# Designing a nanobody against an Actinophytocola protein

The target is a putative secreted protein from Actinophytocola.

Target sequence: MTLALPENPATGFRWRLTSPLAVVSDEYFPSGTAPGGAGERVFVLLVAAAGRHEVLAELTRPWESTVKDVRTFVVDAS

Starting nanobody, numbered sequentially along the chain: QVQLQESGGGLVQAGGSLRLSCAASGGTSSIRAMAWFRQAPGKAREFAAGIFTRISNTDYEDSVKGRFTISRDNAKNTMYLQMNSLKPEDTAVYYCAATTGYNVPDFEPLELYSYWGKGTQVTVSS

Folding the sequences together gives this model.
Amino acid sequence: MTLALPENPATGFRWRLTSPLAVVSDEYFPSGTAPGGAGERVFVLLVAAAGRHEVLAELTRPWESTVKDVRTFVVDAS
Amino acid sequence: QVQLQESGGGLVQAGGSLRLSCAASGGTSSIRAMAWFRQAPGKAREFAAGIFTRISNTDYEDSVKGRFTISRDNAKNTMYLQMNSLKPEDTAVYYCAATTGYNVPDFEPLELYSYWGKGTQVTVSS
């Protein structure tokens, strides 16, 4: 399963997950615009078990306690 | 610094119940997952139950499923372990553990947890 989230690394903010599912890939893909522009951070999650899984994504900087944005995803695997 | 303090241990007869508490203080907003571990005499410390602080997922070691319930009161920064139908093999020191880390796909690895309580003794007599 893939989650793609808008991110601008020039700001120092980065998406981090709280997830019961293993994160098998965590990569940033630029938009193809000028340097310093926004792109997407793409997470690939391993869905090995059936059931309902909740994934929390937080946009943070390592030197700050402030969470700039929060998103919740529900992964419902049969 | 995150500090953890367990309470609620004691002596109980087989079939009885106990409720353990783990009060967290200092920097608690950064805690993302917590767990209970236990260590029986002469054995390695092993995972019993785990809980996220911000999502609803929990997990249990197979031998305690259906008997133990982990929960958390976010307002009090306190985690609980309700232990029912206790057996003599549940006798152990129970430790509270916490992590501020991200990407917790598995509660079981000891190295995941940076903060530990001193433990509380649970003794189940037959």

However plausible they look, all structures and binding outcomes here are computed, not measured.

## 1. F52->N

Problem: The binder's F52, in CDR2, rests against target T18 and P20. What is the predicted binding outcome of F52->N?

Solution: A reduction, so the starting design remains the incumbent. No reliable pose emerges, perhaps because a small polar amide cannot replace the ring's packing.

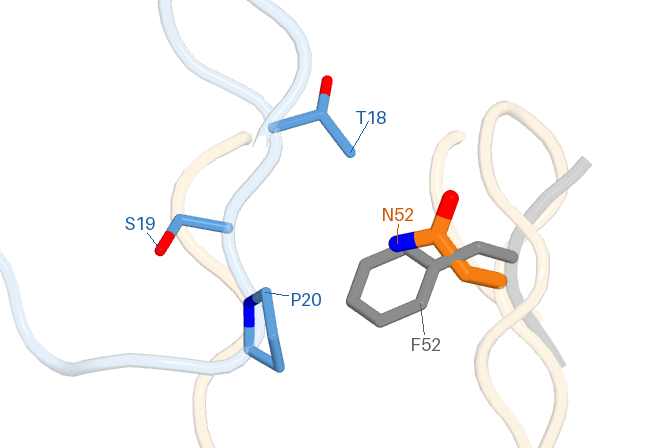
F52->N near target T18, S19 and P20, with the old side chain gray, the new one orange and target residues blue. These views use one predicted model apiece and draw its polar contacts as dashes; the text goes by what most predictions agree on, which may be fewer bonds.

## 2. N103->R

Problem: The binder's N103, in CDR3, shares a backbone hydrogen bond with target L17. Does N103->R make a better or worse predicted binder?

Solution: A worse one, and it is dropped. The variant cannot be placed with confidence, leaving the cause unclear.

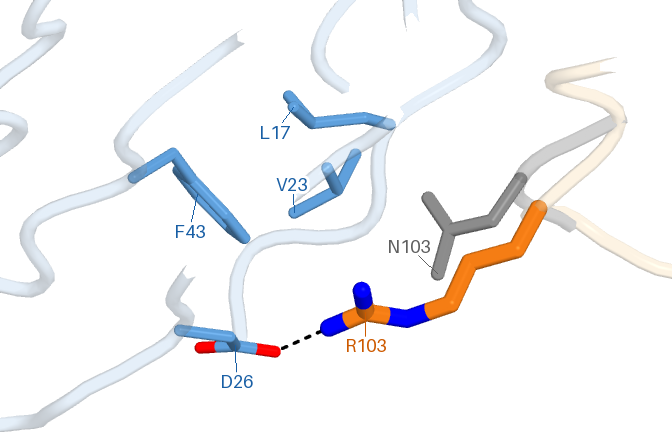
N103->R near target L17, V23, D26 and F43.

## 3. R32->Q

Problem: The binder's R32, in CDR1, forms a salt bridge with target E58. Is the R32->Q variant predicted to be less sticky?

Solution: No, far stickier, and it becomes the incumbent. Q32 only grazes target T18, but binder R54 and S56 gain hydrogen bonds to target T18 and R52, respectively. Binder R54 also nears the target's positive R16, and binder N103 loses its bond to target L17. Removing one of two arginines sharing target E58 may let CDR2 settle better.

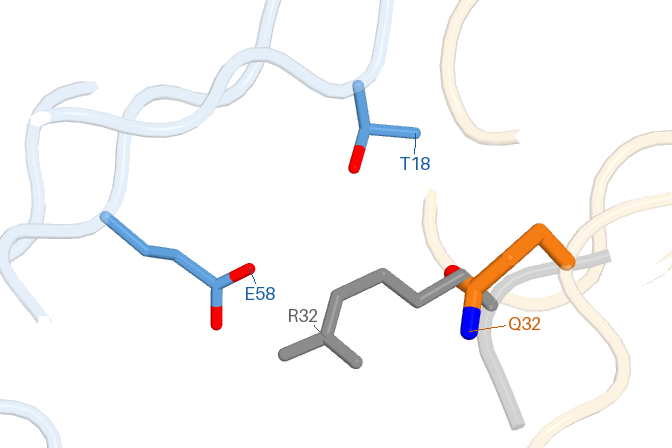
R32->Q near target T18 and E58.

## 4. T99->S and N103->R

Problem: In CDR3, T99 makes no lasting target contact, while N103 now hydrogen-bonds to the backbone of target S19 and L21. Is T99->S with N103->R a predicted improvement over the incumbent?

Solution: No, a large step backward, and neither is kept. Without a dependable pose, the effects of the two mutations remain unexplained.

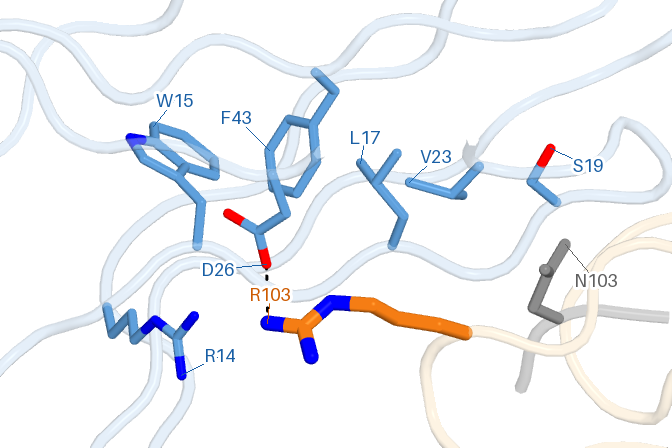
N103->R near target L17, S19, V23 and D26.

## 5. G101->R

Problem: The binder's G101, in CDR3, has no consistent target partner. What does G101->R do to predicted binding?

Solution: It improves it, giving a new incumbent. R101 has no consistent partner either, though binder N103 gains packing against target V23. The effect may be indirect, since replacing glycine restricts a loop's flexibility.

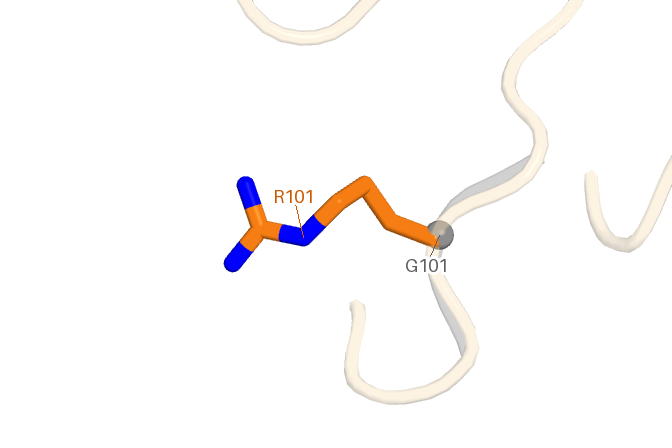
G101->R, with no target residue close enough to draw.

## 6. I55->V

Problem: The binder's I55, in CDR2, touches target T18, P20, E54 and L56. Is the I55->V variant expected to bind better or worse?

Solution: Neither; it stays comparable, and I55 remains. Valine touches only target E54 and L56, while binder N57 gains a hydrogen bond to target H53, possibly offsetting the lost packing.

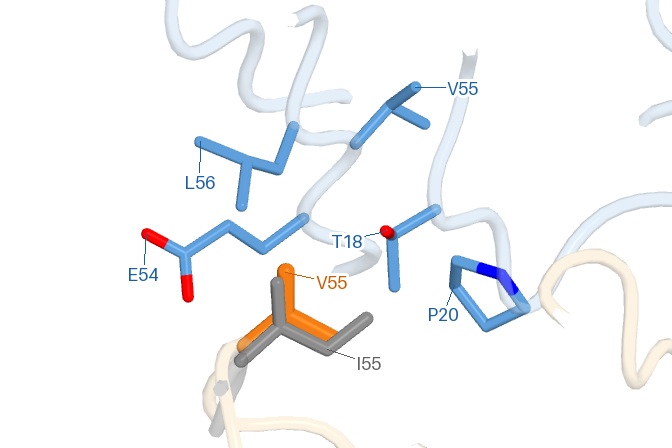
I55->V near target T18, P20, E54 and L56.

## 7. F52->T

Problem: In the incumbent, F52 lies across target T18, S19 and P20. Does F52->T loosen the predicted grip?

Solution: Yes, greatly, so F52 stays. No convincing complex emerges. Like asparagine, threonine probably lacks the broad nonpolar face needed to cover this patch.

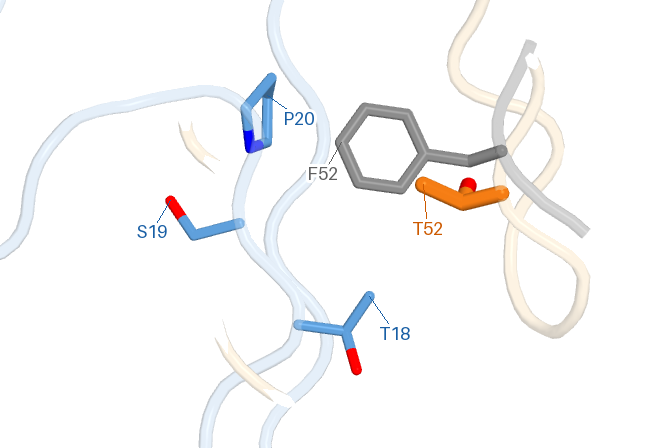
F52->T near target T18, S19 and P20.

## 8. P105->M

Problem: The binder's P105, in CDR3, sits against A22 in a target loop. Does P105->M improve on the incumbent's modelled binding?

Solution: No, it is a major setback and is discarded. The pose is uncertain. Methionine is also nonpolar, so the missing feature may be proline's compact, rigid ring.

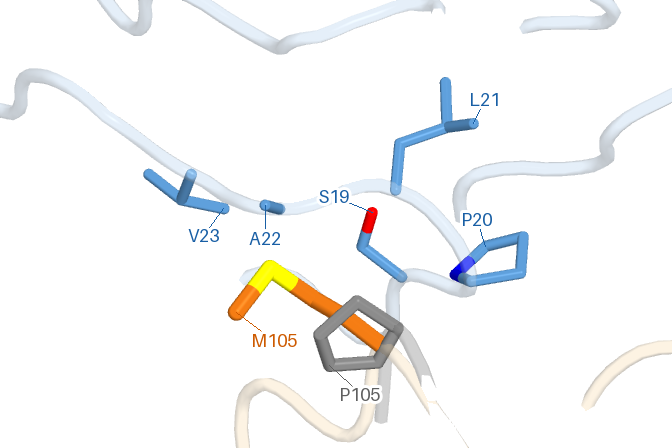
P105->M, laid onto the earlier design's pose, near target P20, L21 and A22.

## 9. P105->W

Problem: P105->W puts a large aromatic in place of the binder proline touching target A22. What binding outcome is expected?

Solution: A large reduction, with no trustworthy pose, so proline stays. Tryptophan may crowd the site as well as free the backbone.

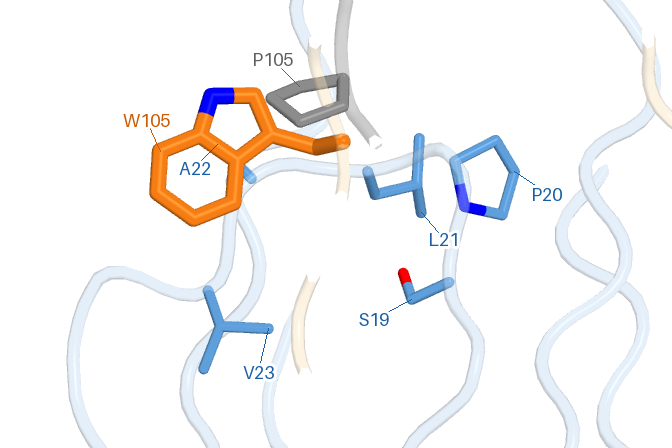
P105->W near target P20, L21 and A22.

## 10. V104->G

Problem: The binder's V104, in CDR3, pairs backbone to backbone with target S19. Does V104->G yield a stronger or weaker predicted binder?

Solution: A far weaker one, which is rejected. Its placement is unresolved. Glycine can make the same hydrogen bond, but branched valine probably holds the backbone in position for it.

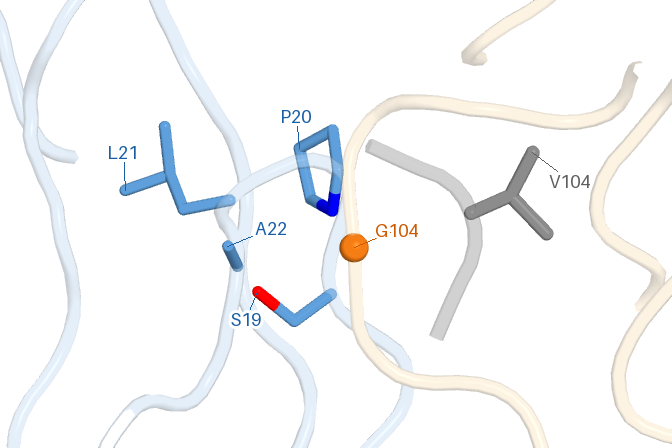
V104->G near target S19, P20, L21 and A22.

## 11. N57->D and N103->R

Problem: Binder N57, in CDR2, touches target P20 and hydrogen-bonds to the backbone of target R52 and E54. Binder N103 touches target V23 and bonds to the backbone of target S19, L21 and V23. With N57->D and N103->R, does predicted stickiness fall?

Solution: No, it rises, and both mutations enter the incumbent. D57 touches target P20 and H53 and hydrogen-bonds to H53 and the E54 backbone, despite E54's like charge. R103 touches target V23 and forms a salt bridge with target D26. Binder I55 loses contact with target T18 and L56.

The new polar contacts plausibly help, but neither mutation earns sole credit. Since N103->R fares poorly in variants 2 and 4, its value may depend on the surrounding sequence.

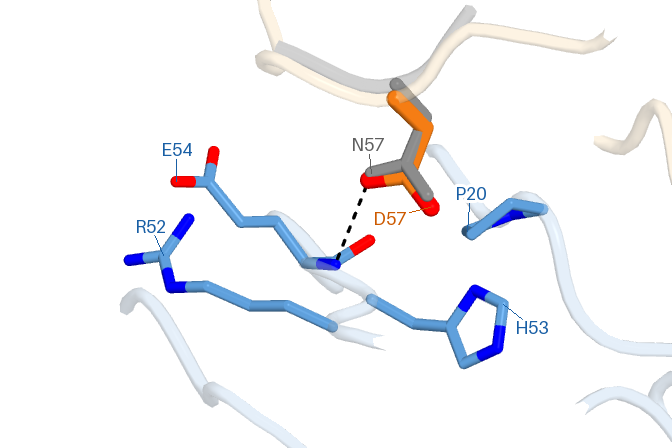
N57->D near target P20, R52, H53 and E54.

## 12. D57->Y

Problem: Binder D57 engages target P20, H53 and the E54 backbone. Is D57->Y a predicted advance on the incumbent?

Solution: No, a long step backward, so D57 stays. Tyrosine touches only target P20, and binder S56 loses a hydrogen bond to target E54. Binder I55 regains target T18 and L56, but that packing apparently cannot replace the polar network.

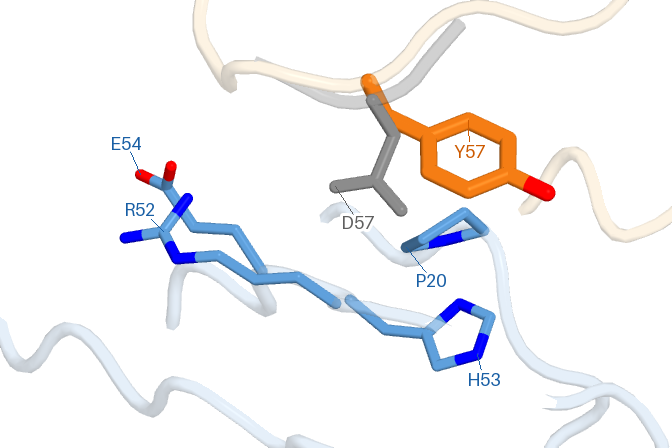
D57->Y near target P20, R52, H53 and E54.

## 13. R54->H and I55->R

Problem: Binder R54, in CDR2, forms a salt bridge with target E58, hydrogen-bonds to T18, touches L56 and lies near R16. Binder I55 touches target P20 and E54. How do R54->H and I55->R affect computed binding?

Solution: It drops sharply, with no clear pose, and both are discarded. Shorter, mostly neutral histidine may forfeit the salt bridge, and arginine may fit poorly at 55, but the effects cannot be separated.

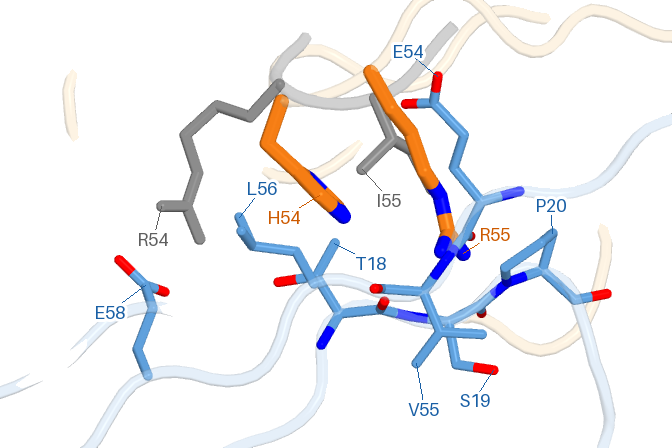
R54->H and I55->R, laid onto the earlier design's pose, near target T18, P20, E54, L56 and E58.

## 14. D57->S and R103->K

Problem: Binder D57 contacts target P20, H53 and E54, while binder R103 contacts target V23 and D26. Do D57->S and R103->K make a better or worse predicted binder?

Solution: A worse one, so the incumbent holds. S57 retains only target P20 and K103 only target V23, although binder I55 regains target T18 and L56. The lost hydrogen bonds, the lost salt bridge or both could be responsible.

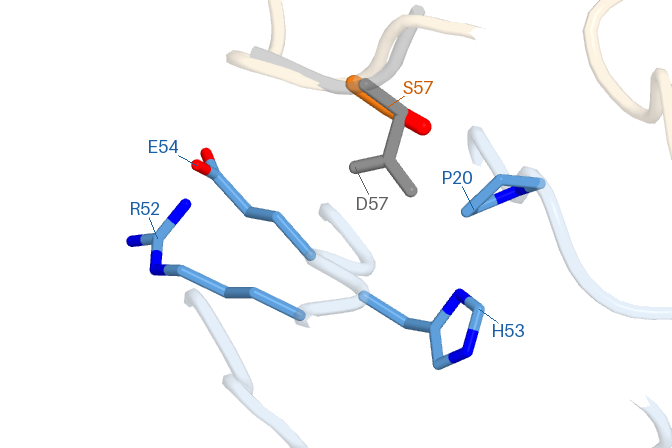
D57->S near target P20, R52, H53 and E54.

## 15. Y102->F

Problem: Binder Y102, in CDR3, leans on target R16 and T18, hydrogen-bonds to R16 and pairs with the S19 backbone. Is the Y102->F variant expected to be less sticky?

Solution: No, about equally sticky, and Y102 is retained. Phenylalanine keeps the target R16 packing and S19 pairing, suggesting that the side-chain hydrogen bond and T18 contact add little.

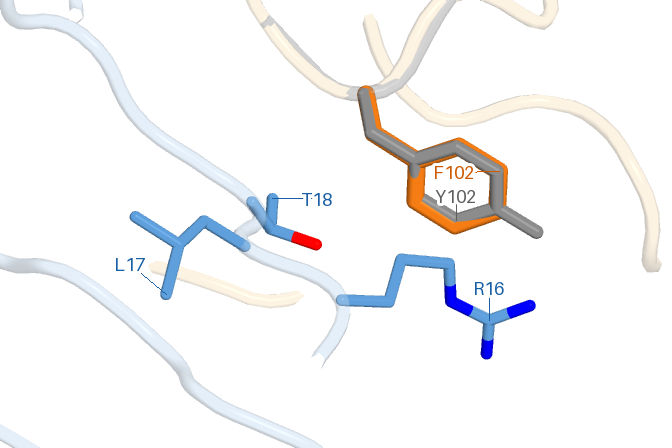
Y102->F near target R16, L17 and T18.

## 16. P105->R

Problem: Binder P105 still rests on target A22. Does P105->R beat the incumbent in predicted binding?

Solution: No, it falls far behind and is dropped, with no credible pose. That three different replacements fare badly suggests a need for proline's shape.

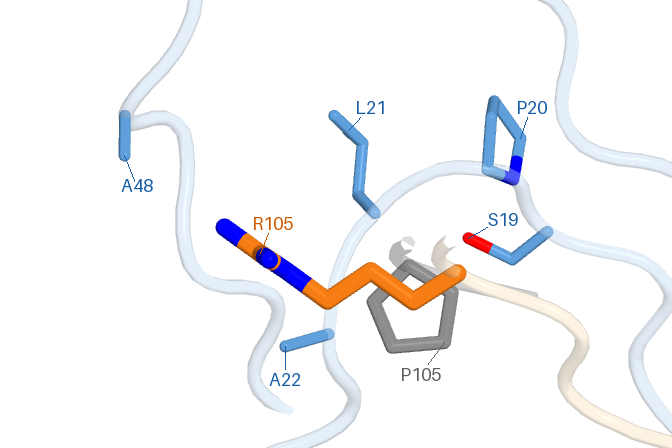
P105->R near target P20, L21, A22 and A48.

## 17. R54->V and R103->K

Problem: Binder R54 and R103 form salt bridges with target E58 and D26, respectively. What is the predicted outcome of R54->V with R103->K?

Solution: A steep reduction in binding, so both arginines stay. The pose is undetermined. Valine cannot form a salt bridge, and lysine misses its own in variant 14, so both links may be gone.

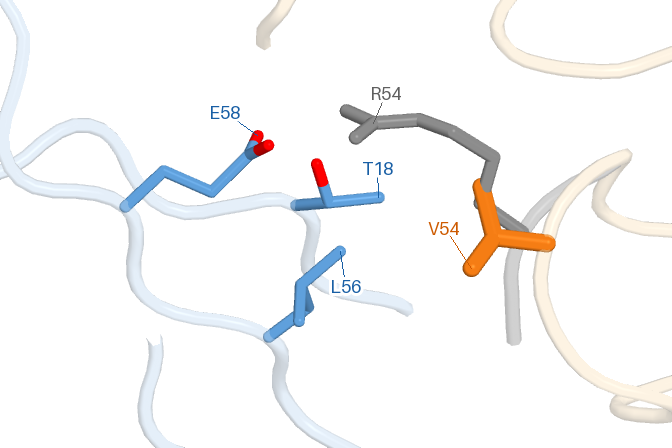
R54->V, laid onto the earlier design's pose, near target T18, L56 and E58.

## 18. R54->V

Problem: Binder R54 reaches target T18, L56 and E58. Does R54->V alone give a better or worse modelled binder?

Solution: A far worse one, also rejected and again without a reliable pose. This mutation suffices for a large loss, probably because valine lacks arginine's reach, charge and hydrogen bonding.

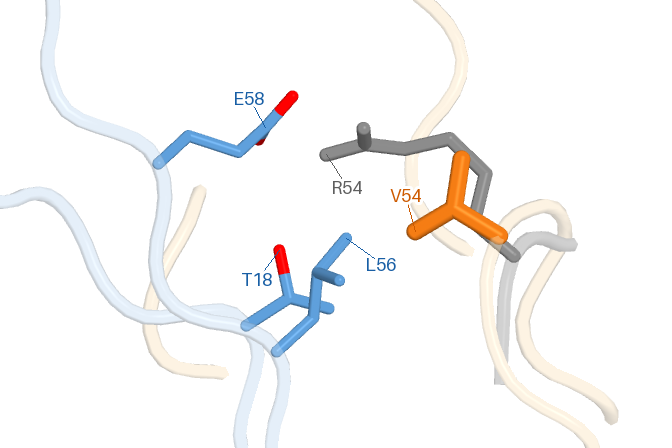
R54->V near target T18, L56 and E58.

## 19. Y102->W

Problem: Binder Y102 touches target R16 and T18, with hydrogen bonds to R16 and the S19 backbone. Does Y102->W weaken the predicted hold?

Solution: Yes, greatly, so tyrosine stays. Tryptophan keeps the packing and backbone bond and adds target L17, while binder I55 regains target L56. The hydrogen bond to target R16 is lost, but phenylalanine loses it harmlessly. The contacts do not explain this result; the larger ring may simply fit poorly.

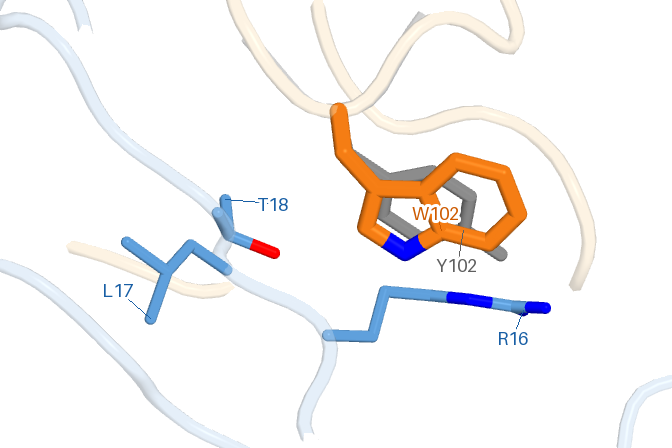
Y102->W near target R16, L17 and T18.

## What the target wants from a binder

The best design carries R32->Q, N57->D, G101->R and N103->R. It is predicted to bind far better than the start, with a confidently modelled interface.

Final sequence: QVQLQESGGGLVQAGGSLRLSCAASGGTSSIQAMAWFRQAPGKAREFAAGIFTRISDTDYEDSVKGRFTISRDNAKNTMYLQMNSLKPEDTAVYYCAATTRYRVPDFEPLELYSYWGKGTQVTVSS

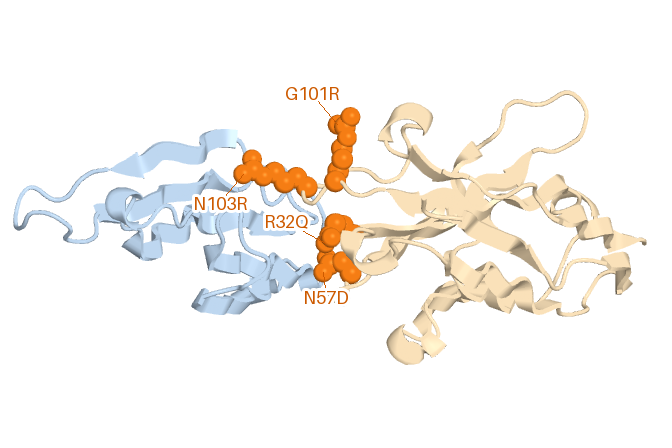
The final complex, with the target pale blue, the binder pale orange and side chains that differ from the start as orange spheres.

In CDR2, the predictions favor an aromatic at 52 over target T18, S19 and P20, and arginine at 54 reaching target E58. Position 55 accepts isoleucine or valine, while the short polar S56 and D57 hydrogen-bond along the target strand from R52 to E54.

In CDR3, they favor tyrosine or phenylalanine at 102 and valine at 104, both pairing with the backbone of target S19, and proline at 105 against target A22. Arginine at 103 reaches target D26, but comes out ahead only alongside binder D57. Glutamine at 32 and arginine at 101 appear to help indirectly.

The predictions argue against small polar residues at binder position 52, valine at 54, tyrosine at 57, tryptophan at 102, glycine at 104 and large replacements for proline at 105.